# Interface mutations in a minibinder against phosphoglycerate mutase

The surface that the binder covered on its target, the 2,3-diphosphoglycerate-dependent phosphoglycerate mutase from Eubacteriales, comprised a pocket lined mostly by loops and a neighbouring helical patch of nonpolar and charged side chains. The 70-residue binder laid its third helix across the patch, rested its N-terminus against the loops and extended its tail into the pocket.

Target sequence: MKLYVTRHGQTQYNIEVRICGRANVRLTEKGISQAHELAQSMQDTDVDLIISSPLVRAKETADIVGAAIGVPVEVDDRLAERDYGVIDGTYEGTPGFMEQWVQFGYQYPEGESLLKVVQRVYNFLDDIKQRYADKKVMVISHGGVCRVINSYFESLDNEDFFKFNLGNCKVLQYDL

Starting binder sequence: MNFYKKFFEWLEERGLLDLTEEEFADFLKEFREQEGIDYPPTNFDFYARILLAYYQYYQSEDGDDFAMAS

Here is the predicted structure of the unmutated complex.
Amino acid sequence: MKLYVTRHGQTQYNIEVRICGRANVRLTEKGISQAHELAQSMQDTDVDLIISSPLVRAKETADIVGAAIGVPVEVDDRLAERDYGVIDGTYEGTPGFMEQWVQFGYQYPEGESLLKVVQRVYNFLDDIKQRYADKKVMVISHGGVCRVINSYFESLDNEDFFKFNLGNCKVLQYDL
Amino acid sequence: MNFYKKFFEWLEERGLLDLTEEEFADFLKEFREQEGIDYPPTNFDFYARILLAYYQYYQSEDGDDFAMAS
């Protein structure tokens, strides 16, 4: 199967560089514009369906693309961003943030560890590989989830794993 | 304001755009001292190399979208 992977459009938390896990922040005007540009770039693809994160920033992006290219949008909870728990909405780069963020096993209070994100995202990928074997699927998710999806296909050491960043509404393609 | 955004703006104001990993780490130490942040963490250079990649992303056409945790 063919897999297209993209990150939601810009939100206000992206502008402010605030941690955005499960906080349900909406797209900015630029984020909406990015989603329309993404939709235009996908017009000539034969995508069969879109599978979106449940979070509003991803769902808004997916609805714009789905409407423009004429395909159904499904929601899968396994595509939600890492739950940052009590630090959600705080600024990135406070002292101590990076030290915890790069630890695969660290669980933020009331949140989830990066290992838990890997577990649910890899489970999702294995599931859609079987369910949509002959399909072209577009996934619309988040920065952390897109990094985890890339690690399913590309072997990176820890430094390069955390350096990986997919820009808002940019697209990667994989053979799954 | 986010410390990384403050730091990136601080670098830009000084014209510090094409830094080596060592130069970037040294400037990060200087900025932390100015902000009153004590002793560097274990693995400081590892964290600095990761942050440098995001400074390079901040400088790109998509610079507004460099957030790590979103």

Binding was never measured, and all structures and outcomes described here were computed. Each variant was made from, and compared with, the best design so far, called the baseline.

## 1. F46->Y

Binder F46, in the third helix, lay against target V102 and E159. In the F46->Y variant, the binder's predicted hold on the target was stronger, and this became the baseline. The tyrosine touched only E159. Its hydroxyl may suit that charged neighbourhood, although no new contact explained the gain.

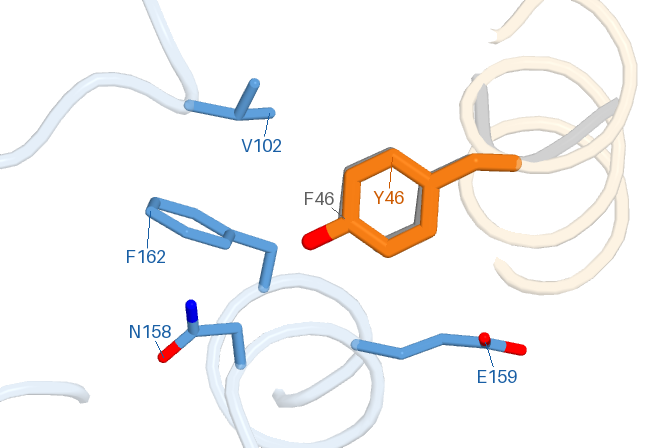
F46->Y beside target V102 and E159, with the old side chain gray, the new one orange and target residues blue. These views use one predicted model apiece and draw its polar contacts as dashes; only those that persist from model to model count as bonds in the text.

## 2. D64->Y and M68->K

In the binder's tail, D64 hydrogen-bonded to target Q10 and formed a salt bridge with K30, while binder M68 nestled among target E92, M98 and W101. Introduced into the baseline, D64->Y and M68->K produced a large loss in predicted binding and were discarded. The binder could no longer be placed reliably. Either losing a salt bridge or putting a charge among nonpolar groups could have been responsible.

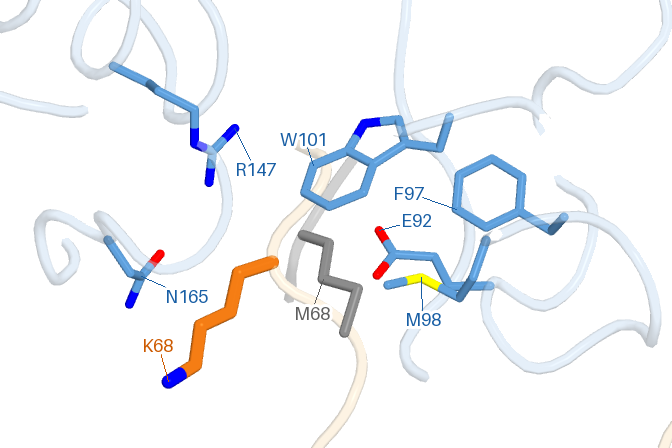
M68->K with target E92, F97, M98 and W101.

## 3. Y47->W and A69->I

Binder Y47, in the third helix, contacted target M98, E99 and V102; the tail's A69 sat among target I19, Y84, E92 and F97. After Y47->W and A69->I, the computed affinity was far lower, and the baseline stood. The tryptophan retained only M98, while the isoleucine reached target W101 but lost a backbone hydrogen bond to C20. Either side chain may have been too bulky.

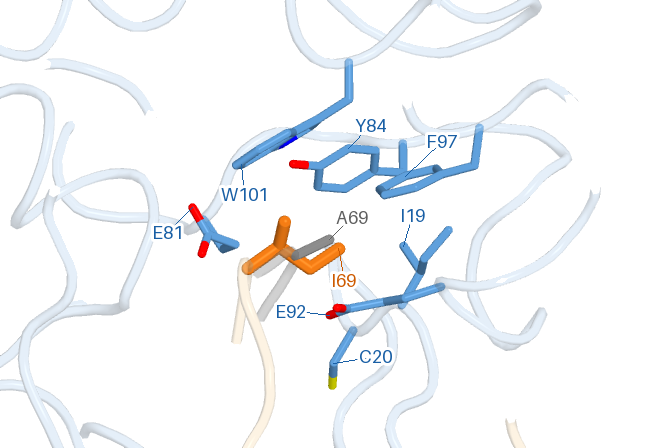
A69->I with target I19, C20, Y84, F97 and W101.

## 4. N2->R and R49->L

Binder N2 hydrogen-bonded to the backbone of target V17 and E92, and R49, in the binder's third helix, formed a salt bridge with target E159. Together, N2->R and R49->L were expected to lower affinity sharply, and neither was kept. No dependable binding arrangement emerged, so the loss of those polar anchors was only a possible explanation.

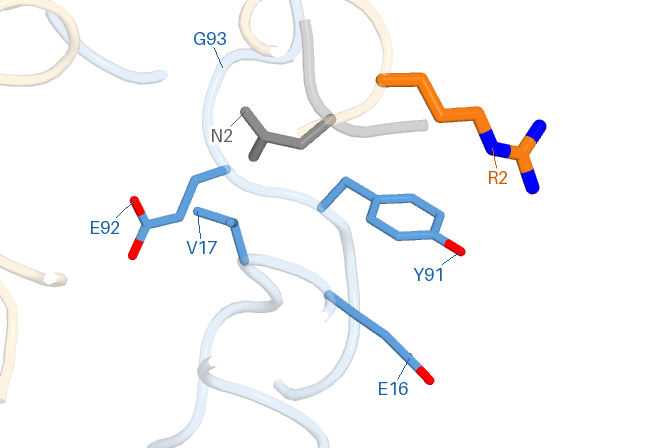
N2->R near target V17, Y91 and E92, with the variant superimposed on the earlier design's pose.

## 5. Y4->L and D65->N

Here Y4->L and D65->N were examined. Binder Y4, in the first helix, touched target G93 and M98; the tail's D65 touched target G167 and bonded through its backbone to N165. Predicted binding was enhanced, and both mutations joined the baseline.

The leucine touched only G93, and neighbouring binder F3 moved onto target T94 and P95. The asparagine lay against target N14 and hydrogen-bonded to N168. The gain could have come from a better-seated first helix, the neutral amide's new bond, or both.

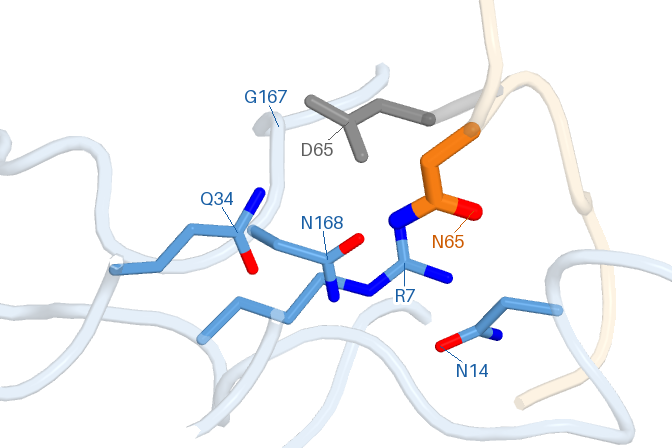
D65->N with target N14, G167 and N168.

## 6. Y47->L and S70->Q

Binder Y47 rested on target M98, E99 and V102, and the binder's terminal S70 hydrogen-bonded to target R7 and N14. Under Y47->L and S70->Q, modelled affinity went down, and the pair was dropped. The leucine kept the same partners. The glutamine reached the backbone of target Y13 and R18 but gave up the side-chain bond to R7, possibly a poor exchange, though its effect was not isolated.

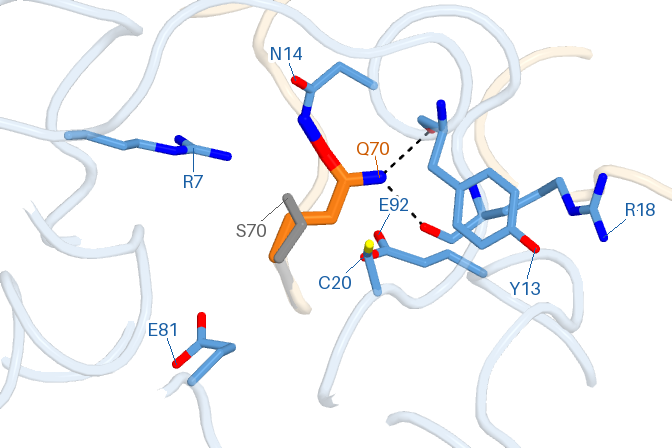
S70->Q with target R7, Y13, N14 and R18.

## 7. L51->V

Binder L51, in the third helix, leaned on target M98. In the L51->V variant, the predicted hold on the target was much weaker, so leucine stayed. Valine made no lasting contact with the target. It was probably too short to reach M98, and its beta-branched shape may also have suited the helix less well.

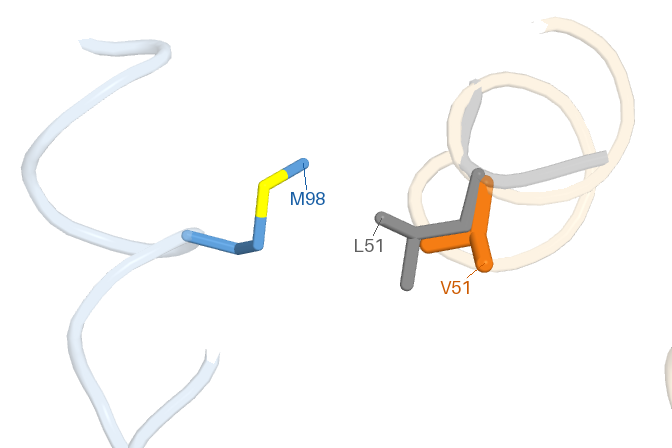
L51->V beside target M98.

## 8. L4->F

Binder L4 touched only target G93. Introduced into the baseline, L4->F produced a loss in computed binding and was not retained. The ring reached target E92, G93, F97 and M98, but binder F3 left target T94 and P95, and binder I37 also left P95. A large ring here may have unseated its neighbours, consistent with the earlier shift of F3 when tyrosine was replaced.

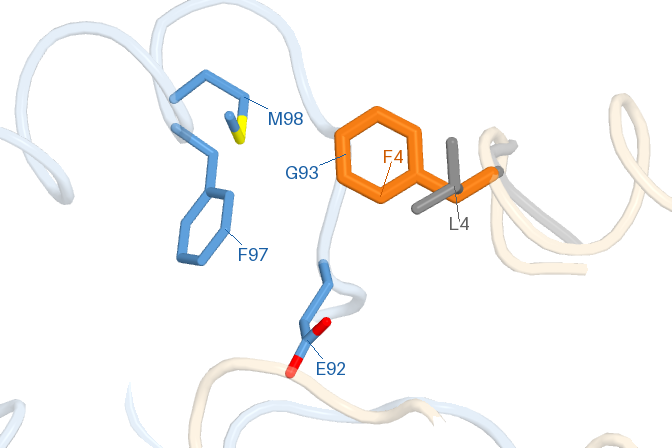
L4->F with target E92, G93, F97 and M98.

## 9. Y47->M

The ring of binder Y47 spanned target M98, E99 and V102. After Y47->M, predicted affinity was lower, and the baseline was unchanged. Methionine kept M98 and E99 but lost V102, suggesting that a flexible chain filled this site less well than tyrosine.

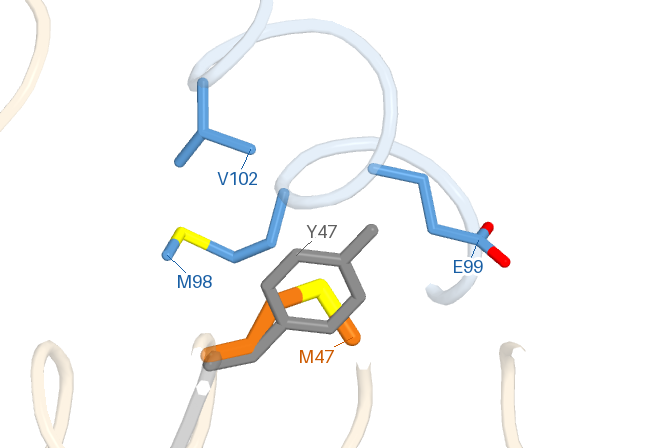
Y47->M with target M98, E99 and V102.

## 10. Y47->L

The same tyrosine over target M98, E99 and V102 was next replaced by leucine alone. Y47->L in the binder was expected to lower affinity and was set aside. Leucine preserved all these partners, so its contacts did not explain the loss. The particular size and flat shape of tyrosine may have mattered.

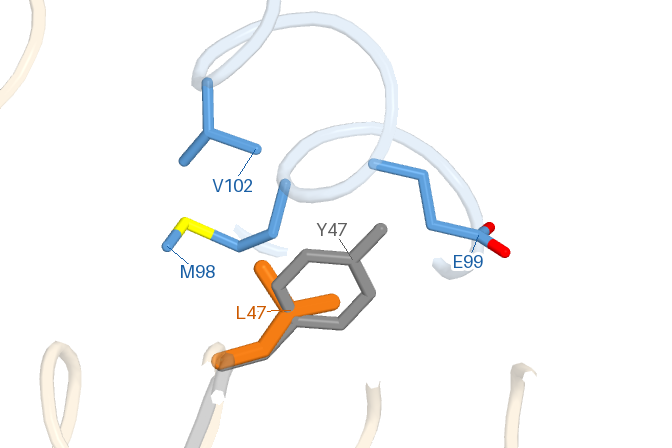
Y47->L with target M98, E99 and V102.

## 11. N2->Q

Here N2->Q was examined, lengthening the binder amide that bonded to the backbone of target V17 and E92. Modelled binding was diminished, and asparagine remained. Glutamine still touched target V17 and Y91 but made neither hydrogen bond, probably because the extra methylene misplaced its amide.

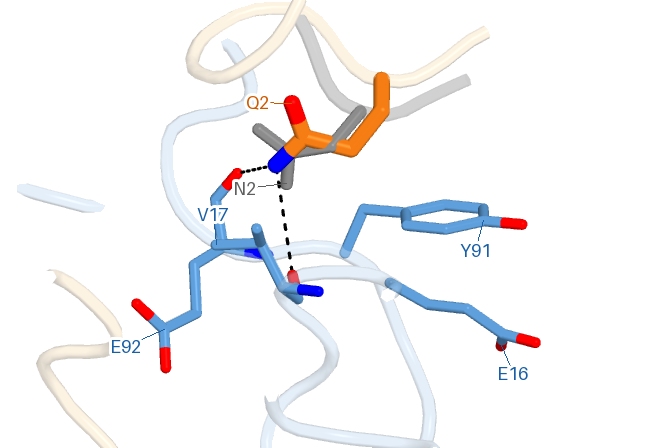
N2->Q with target V17, Y91 and E92.

## 12. F3->Y

Binder F3, in the first helix, covered target T94 and P95. Under F3->Y, predicted affinity went down, and the mutation was dropped. Tyrosine merely grazed target G93, and binder N2 traded its backbone partners for target E16. Accommodating the hydroxyl may have displaced the N-terminus.

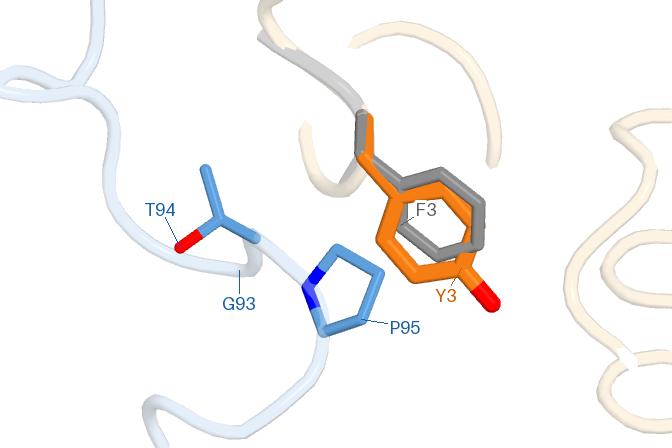
F3->Y with target G93, T94 and P95.

## 13. Y57->E

Binder Y57, in the third helix, hydrogen-bonded to the backbone of target K163 and N165. In the Y57->E variant, the computed hold on the target was weaker, so tyrosine was kept. Glutamate touched N165 but made neither bond, plausibly because it is shorter and its carboxylate cannot donate a hydrogen bond.

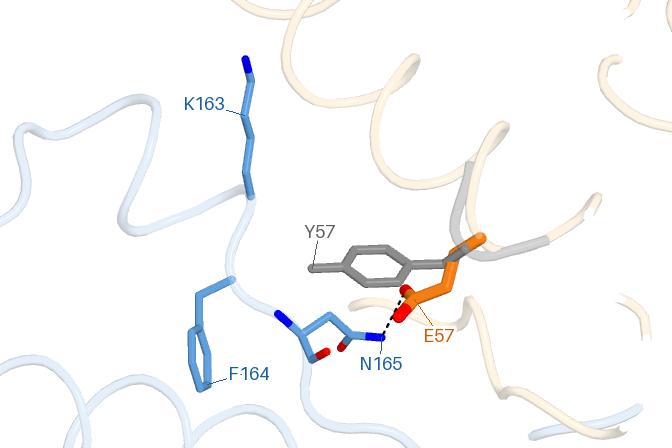
Y57->E with target K163, F164 and N165.

## 14. Y57->D and N65->D

Binder Y57 engaged the backbone of target K163 and N165, while binder N65 bonded to target N168. Introduced into the baseline, Y57->D and N65->D produced a large predicted loss in binding and were discarded. Both aspartates made only glancing contacts. The missing hydrogen bonds probably contributed, but the share of each mutation was unresolved.

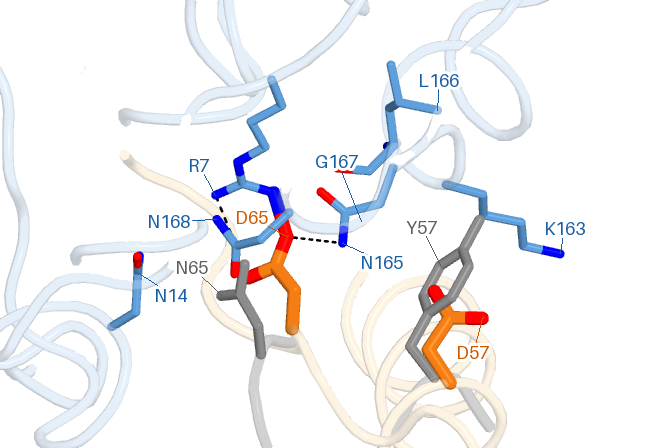
Y57->D and N65->D with target N14, K163, N165 and N168.

## 15. F66->D

Binder F66, in the tail, lay against target V17. After F66->D, modelled affinity was far lower, and the baseline stood. Aspartate left V17, forming a salt bridge with target R7 and a hydrogen bond to N165. These apparently failed to repay the lost nonpolar contact and the accompanying rearrangement of the binder's N-terminus.

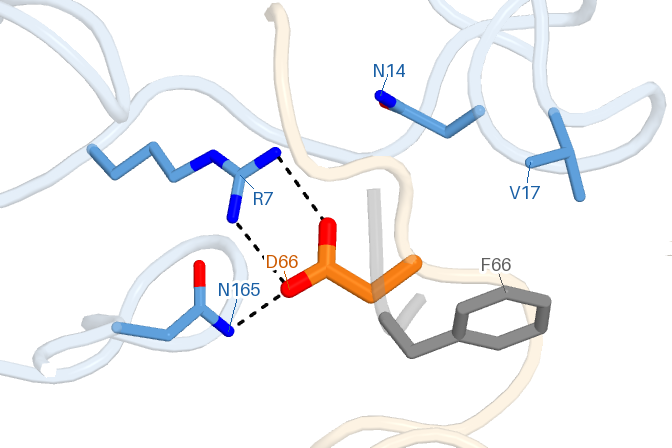
F66->D with target R7, V17 and N165.

## 16. N65->M and F66->Y

Binder N65 contacted target N14 and N168, and binder F66 covered target V17. Together, N65->M and F66->Y were expected to lower affinity and were not adopted. Methionine took over V17, while tyrosine turned toward target G167. The tail seemed to have rearranged at the cost of the N168 hydrogen bond, though neither mutation was tested alone.

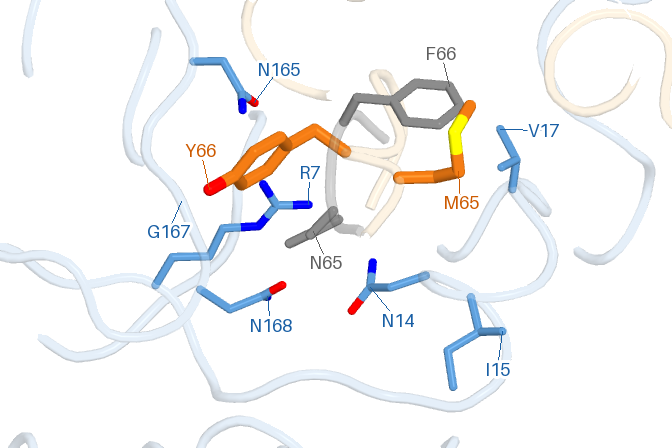
N65->M and F66->Y with target N14, V17, G167 and N168.

## The resulting design and the target's preferences

The best design was variant 5, carrying Y4->L, F46->Y and D65->N. Its predicted binding was far better than that of the starting design, and its interface was modelled with confidence.

Final binder sequence: MNFLKKFFEWLEERGLLDLTEEEFADFLKEFREQEGIDYPPTNFDYYARILLAYYQYYQSEDGDNFAMAS

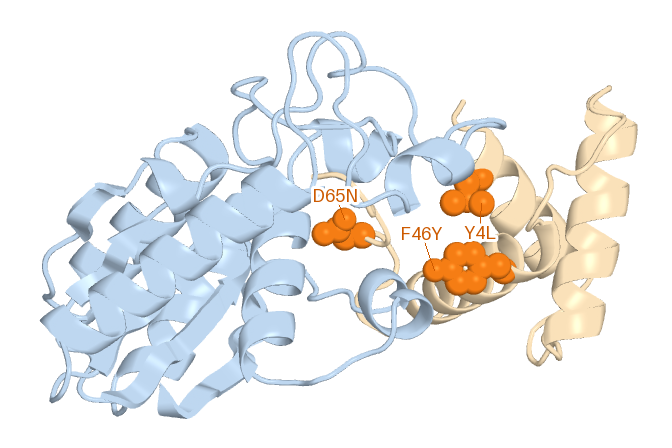
The whole final complex, with the target pale blue, the binder pale orange and side chains that differ from the start as orange spheres.

Along the binder's third helix, the predictions favored tyrosine at 46 beside target E159, tyrosine at 47 and leucine at 51 against target M98, and tyrosine at 57 to reach the target backbone. At the N-terminus, they favored a short amide at 2, phenylalanine at 3 over target T94 and P95, and leucine rather than a ring at 4. In the tail, they favored phenylalanine at 66 against target V17. Support for binder R49, D64, N65, M68 and the small A69 and S70 came only from paired mutations.

The predictions disfavored acidic replacements at binder positions 57 and 66, shortening at 51 and lengthening at 2. Additional contacts were no guarantee of improvement, particularly when they came at the expense of those that neighbouring residues already made.